Interviewer: The starting design is a 90-residue minibinder: SYEELIKKYIEEIAEEGAKFIGDMKSKGEIKREFEEASEKFIKKTGNKHFLVRFLKVLATSIKYAHKNGYPKEVAEELIKGMLVFLKSDN

Its target is a JAB domain-containing protein from Candidatus Altarchaeota: MRIKRNVLEFILGVSRKTYPKEFIGLLRGGPEIIEEVLLIPGSLFGENFATIRLDTKPIDPSIIGSVHSHPGNSLTPSKADLRFFNKTGFIHLILKYPYKDIKDVAAYDNMGNRLELIVEE

This is the structural model for those sequences.
Amino acid sequence: MRIKRNVLEFILGVSRKTYPKEFIGLLRGGPEIIEEVLLIPGSLFGENFATIRLDTKPIDPSIIGSVHSHPGNSLTPSKADLRFFNKTGFIHLILKYPYKDIKDVAAYDNMGNRLELIVEE
Amino acid sequence: SYEELIKKYIEEIAEEGAKFIGDMKSKGEIKREFEEASEKFIKKTGNKHFLVRFLKVLATSIKYAHKNGYPKEVAEELIKGMLVFLKSDN
């Protein structure tokens, strides 16, 4: 999976500014590339409202997955994370403290299998 | 320039936010609030690069939610939350 540099820099930057709270967003793009990130209600404050609303909305094919940050140093998806992944697409990013560069980011499929993530300029 | 892009995306946020809420008289207030929050953010951080990206992402997010039939309170919460984020001392 590829990610545009401007998307990578944004998710790292917003995660740093929301720390220690979790950042949550949606990913747009194609089968092999993450091109954009969308904010949802609660993205910056951990509110559950956006999660409930996503469950009731039509599938938009340009939504390919999700991103969220962990306040600790773990990139491992929880059971709750895996349930959320199944609702939002096929590619999921987790970020960890200190949100410095791509080494603080992991990509997963819906089953929690780790995927390679490559920055596209 | 960053100043032109900031102005562009604030205008877009205000226009699309007012449309989504269904209250076009709120457009001026939304615009003014984001102008003030953006000036505070720049004064505190100096980070115009992040601000332009944030405003673009927010404008895109408001348009997406409106197009996909999210309730109006989603627009209000998104705008309010993002103003708080920009004004934050964190």

How does the binder sit?

Designer: Its third and fourth helices lay mostly hydrophobic side chains across target F10, L44 and the loop from L39 to P41, while binder S61 hydrogen-bonds to the backbone of target L39. None of these binders has been made or tested; structures and binding effects alike are predictions.

Interviewer: Binder Y70, in a loop, touches target K57. Does Y to F at position 70 make this a weaker binder?

Designer: No, predicted binding is unchanged. The ring meets target I52 instead, and the hydroxyl seems dispensable. The start remains our reference, the best design so far.

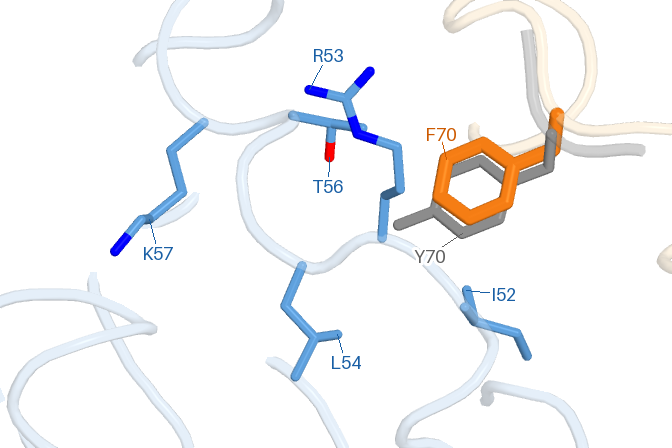
Y to F at position 70, with the old side chain gray, the new one orange, and target residues including I52 and K57 blue. The close-ups each come from a single predicted structure, whose polar contacts are dashed; the description keeps to bonds found in a majority of the models.

Interviewer: Binder A65, on helix 3, has no steady target contact. How does A to Y at position 65 compare with the reference?

Designer: It probably outperforms it by far, and becomes the reference. Tyrosine reaches the backbone of target L39 with a hydrogen bond, and binder Y64 gains one to target D60, plausibly anchoring this end of the helix.

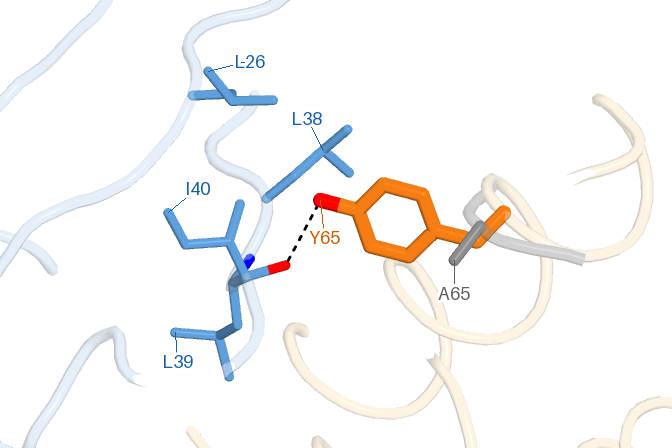
A to Y at position 65, beside target L38, L39 and I40.

Interviewer: Binder F54, on helix 3, rests against target F10 and L44. Does F to S at position 54 enhance binding?

Designer: No, it sharply reduces predicted binding, and no reliable placement emerges. Losing the ring's hydrophobic contact seems costly in this particular sequence.

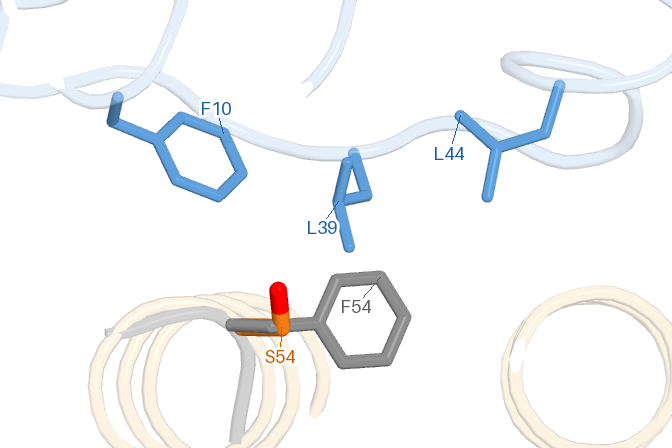
F to S at position 54, overlaid on the earlier pose near target F10 and L44.

Interviewer: On helix 4, binder M82 touches target L44, and binder F85 touches target K17, T18 and L44. How does M to V at position 82 with F to Y at position 85 stack up?

Designer: Far behind the reference in the predictions, without a trustworthy pose. Valine's shorter reach or tyrosine's added hydroxyl could disturb the packing, but their effects can't be separated.

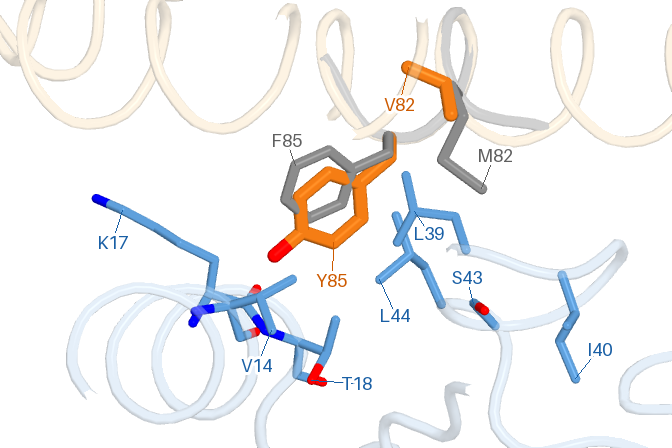
M to V at position 82 and F to Y at position 85, near target K17, T18 and L44.

Interviewer: Also on helix 4, binder E73 has no steady contact, while L78 lies against target L39, I40 and P41. Does E to Q at position 73 with L to Q at position 78 damage the interface?

Designer: Yes, binding likely suffers. Binder Q73 stays unengaged, while Q78 keeps target P41 and hydrogen-bonds to the L39 backbone. That bond may not repay the lost hydrophobic packing.

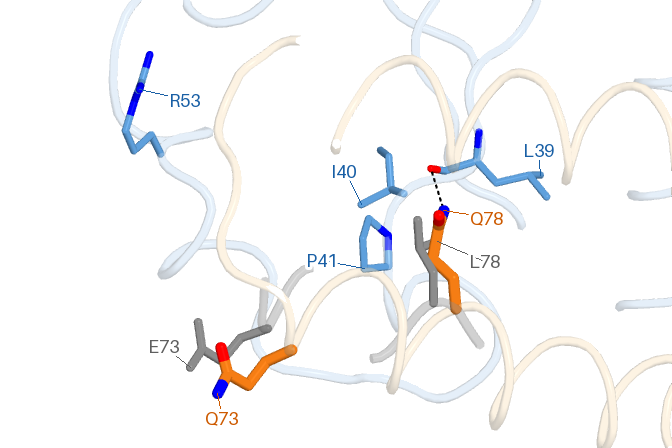
E to Q at position 73 and L to Q at position 78, with target L39, I40 and P41.

Interviewer: Binder S61 bonds to the target's L39 backbone, and binder Y70 grazes target T56 and K57. Is the mutant with S to F at position 61 and Y to Q at position 70 stronger or weaker?

Designer: Much weaker, by prediction, with no dependable arrangement. I suspect the ring, which adds bulk and cannot make serine's bond, though this pair doesn't isolate it.

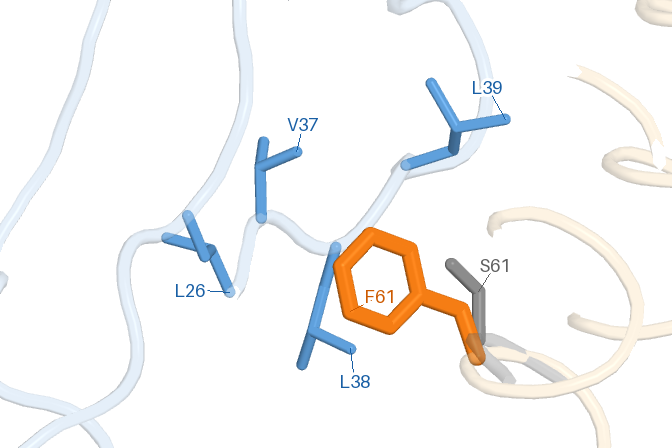
S to F at position 61, overlaid on the earlier pose near target V37, L38 and L39.

Interviewer: Back to binder F54, against target F10 and L44. Does F to W at position 54 weaken binding?

Designer: Yes, it is predicted to be far weaker, and its placement is uncertain. The larger ring may not fit between those target side chains.

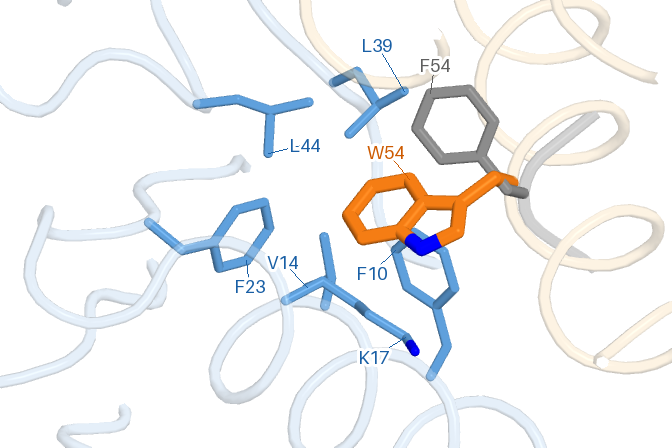
F to W at position 54, overlaid on the earlier pose near target F10, V14 and L44.

Interviewer: Binder F54 has those same contacts, and nearby T60 skims target E36 and L38. Evaluate F to S at position 54 together with T to N at position 60.

Designer: This mutant probably outperforms the reference, and both substitutions carry forward. Binder S54 only brushes target F10, and binder N60 skims what threonine did, but binder R53, F41 and F85 gain contacts with target F10, K17 and V14 respectively. Since serine alone fares badly, asparagine apparently changes what position 54 tolerates. Its own contacts don't explain how.

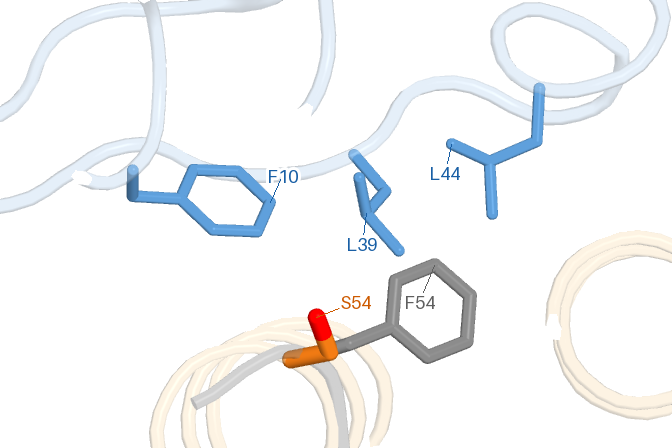
F to S at position 54, with target F10, L39 and L44.

Interviewer: Binder S61 still bonds to the target's L39 backbone. Does S to W at position 61 enhance binding?

Designer: No, computed binding falls steeply, leaving no credible pose. Tryptophan is probably too large for a spot so close to the target backbone.

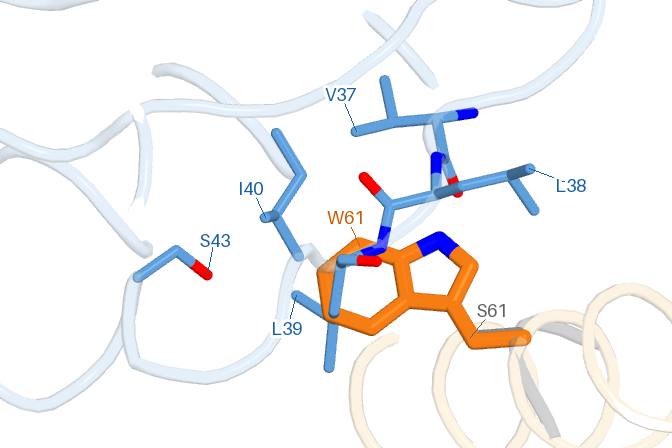
S to W at position 61, overlaid on the earlier pose near target L38, L39 and I40.

Interviewer: Binder Y65 bonds to that backbone too, and G81, on helix 4, grazes target L44 and F45. Where does Y to T at position 65 with G to R at position 81 stand?

Designer: Far behind the reference, as modelled, with no settled placement. Threonine likely cannot reach the backbone, and arginine may crowd the space beside glycine; either could be responsible.

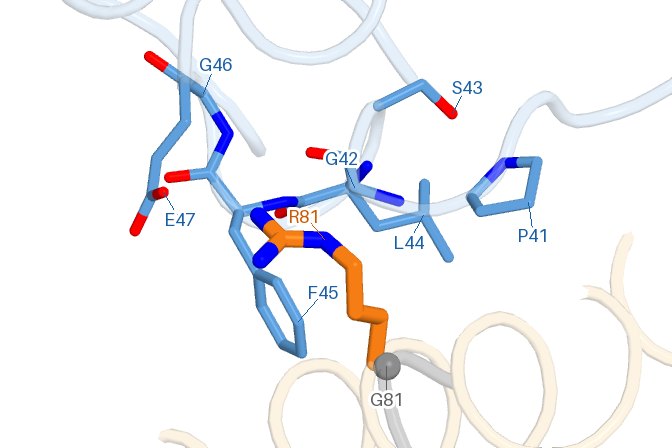
G to R at position 81, overlaid on the earlier pose near target L44 and F45.

Interviewer: Binder Y70 hardly reaches target K57. Can you tell me whether Y to L at position 70 damages the interface?

Designer: Binding likely holds, and the reference stays. Leucine settles against target P58, suggesting this loop position accepts different hydrophobic shapes.

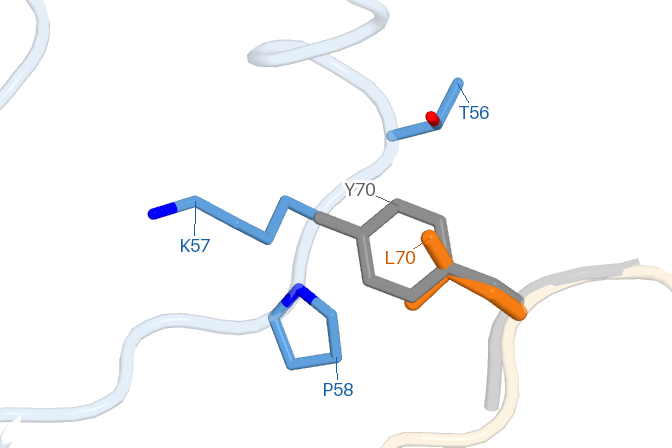
Y to L at position 70, beside target T56, K57 and P58.

Interviewer: Binder Y65 has its hydrogen bond to target L39. Is Y to L at position 65 stronger or weaker than the reference?

Designer: Weaker, the predictions say. Leucine makes only glancing contact with target L39, and binder L58 loses its contact there. Hydrophobicity alone apparently cannot replace tyrosine's reach and hydroxyl.

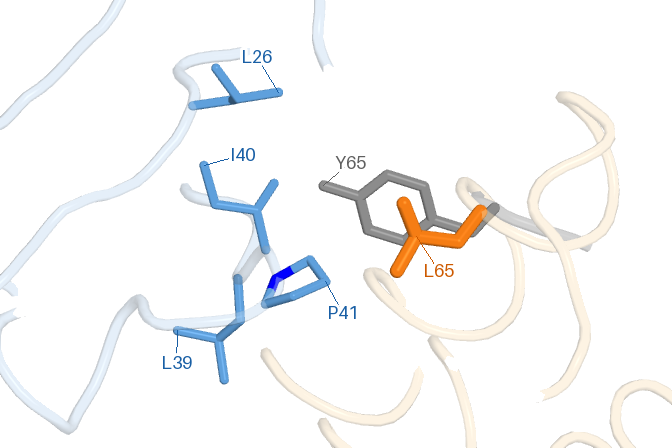
Y to L at position 65, near target L39, I40 and P41.

Interviewer: Binder R53, on helix 3, lies against target E9 and F10, forming a salt bridge with E9. Does R to L at position 53 make a weaker binder?

Designer: No, a stronger one by prediction, and it becomes the reference. Leucine covers target N6, E9 and F10, and binder Y64 regains a hydrogen bond to target D60. Snug packing on this target helix may be worth more than a salt bridge that competes with water.

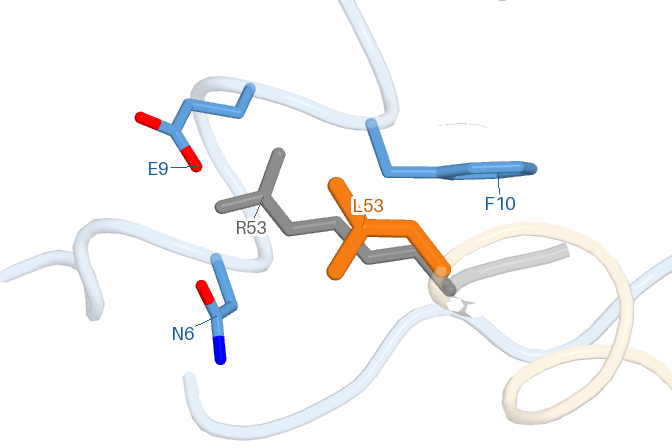
R to L at position 53, against target N6, E9 and F10.

Interviewer: With binder L53 covering those three residues, evaluate L to V at position 53.

Designer: It probably underperforms the reference by a wide margin. Valine retains only target F10, so leucine's extra length seems to matter.

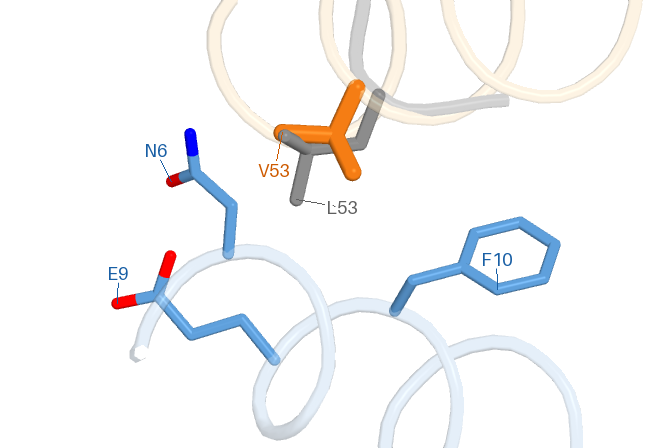
L to V at position 53, with target N6, E9 and F10.

Interviewer: Binder S61 now both touches target L39 and bonds to its backbone. Does S to Y at position 61 enhance binding?

Designer: No, it greatly reduces expected binding. Tyrosine spreads over target L39, I40 and P41, but the hydrogen bond goes, and binder L58 and L78 lose target L39. The ring seems to displace its neighbours.

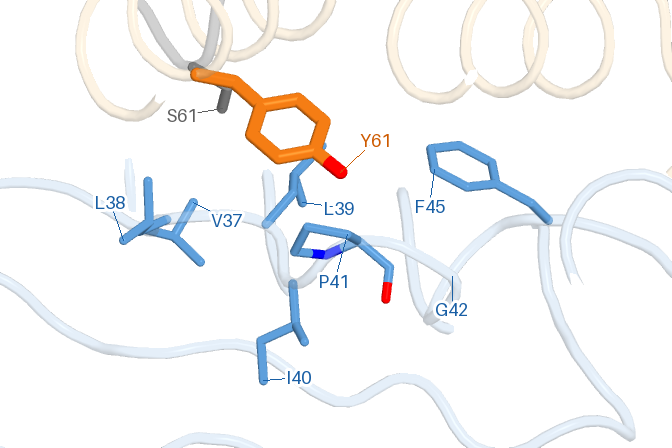
S to Y at position 61, beside target L39, I40 and P41.

Interviewer: Binder Y64 contacts target R28, L38 and I63 and bonds to D60; binder E77 touches target P41. How does Y to L at position 64 with E to Y at position 77 stack up?

Designer: Roughly level in predicted binding, so neither is kept. Binder L64 still touches target R28, L38 and D60, and binder Y77 meets target P41. Gains elsewhere, including a hydrogen bond from binder N60 to target E36, may offset the lost one.

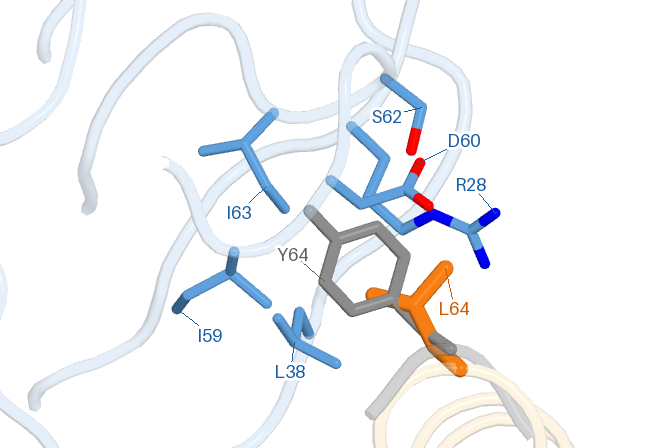
Y to L at position 64, among target R28, L38, D60 and I63.

Interviewer: Binder S54 brushes target F10, and binder L86, on helix 4, brushes target K17. Does S to F at position 54 with L to W at position 86 damage the interface?

Designer: Yes, binding likely suffers. Binder F54 engages target F10, V14 and L44, while binder W86 stays marginal. Binder S88 and N90 lose hydrogen bonds to target K17, which may outweigh that packing, though neither substitution can be singled out.

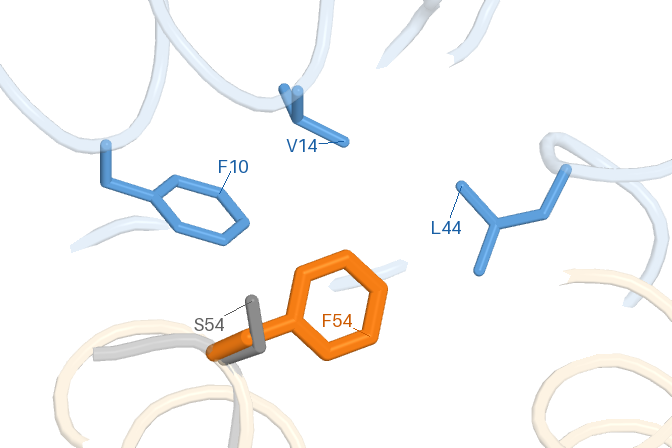
S to F at position 54, near target F10, V14 and L44.

Interviewer: Binder E77 rests on target P41. Is E to D at position 77 stronger or weaker?

Designer: Neither; it is predicted to be about on par, and isn't kept. The shorter aspartate scarcely reaches target P41, suggesting that contact contributes little.

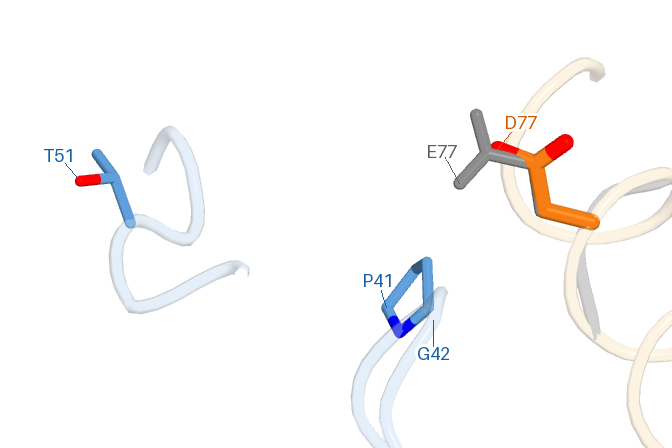
E to D at position 77, near target P41 and G42.

Interviewer: Which design is best overall?

Designer: The one with A to Y at position 65, F to S at position 54, T to N at position 60 and R to L at position 53. It is predicted to bind far better than the start: SYEELIKKYIEEIAEEGAKFIGDMKSKGEIKREFEEASEKFIKKTGNKHFLVLSLKVLANSIKYYHKNGYPKEVAEELIKGMLVFLKSDN

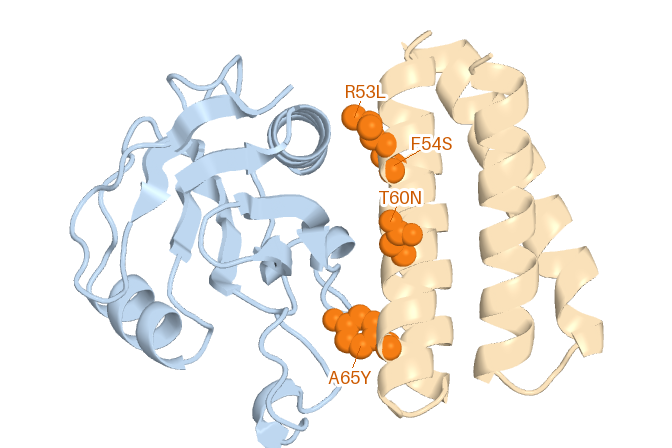
The final complex, with the target pale blue, the binder pale orange, and side chains that differ from the start as orange spheres.

Interviewer: What does this target want from a binder?

Designer: The predictions favor hydrogen bonds to the target's L39 backbone from a small serine at binder position 61 and a long-reaching tyrosine at 65. Around these they favor hydrophobic packing: leucine at 53 against the target's F10 helix and, judging from paired substitutions, binder L78, M82 and F85. Serine at 54 is favored only alongside asparagine at 60, while positions 70 and 77 tolerate change.

They disfavor aromatic bulk at binder position 61, tryptophan at 54, valine at 53 and shorter side chains at 65. Glutamine at 78 and arginine at 81 also look risky, though neither appears alone.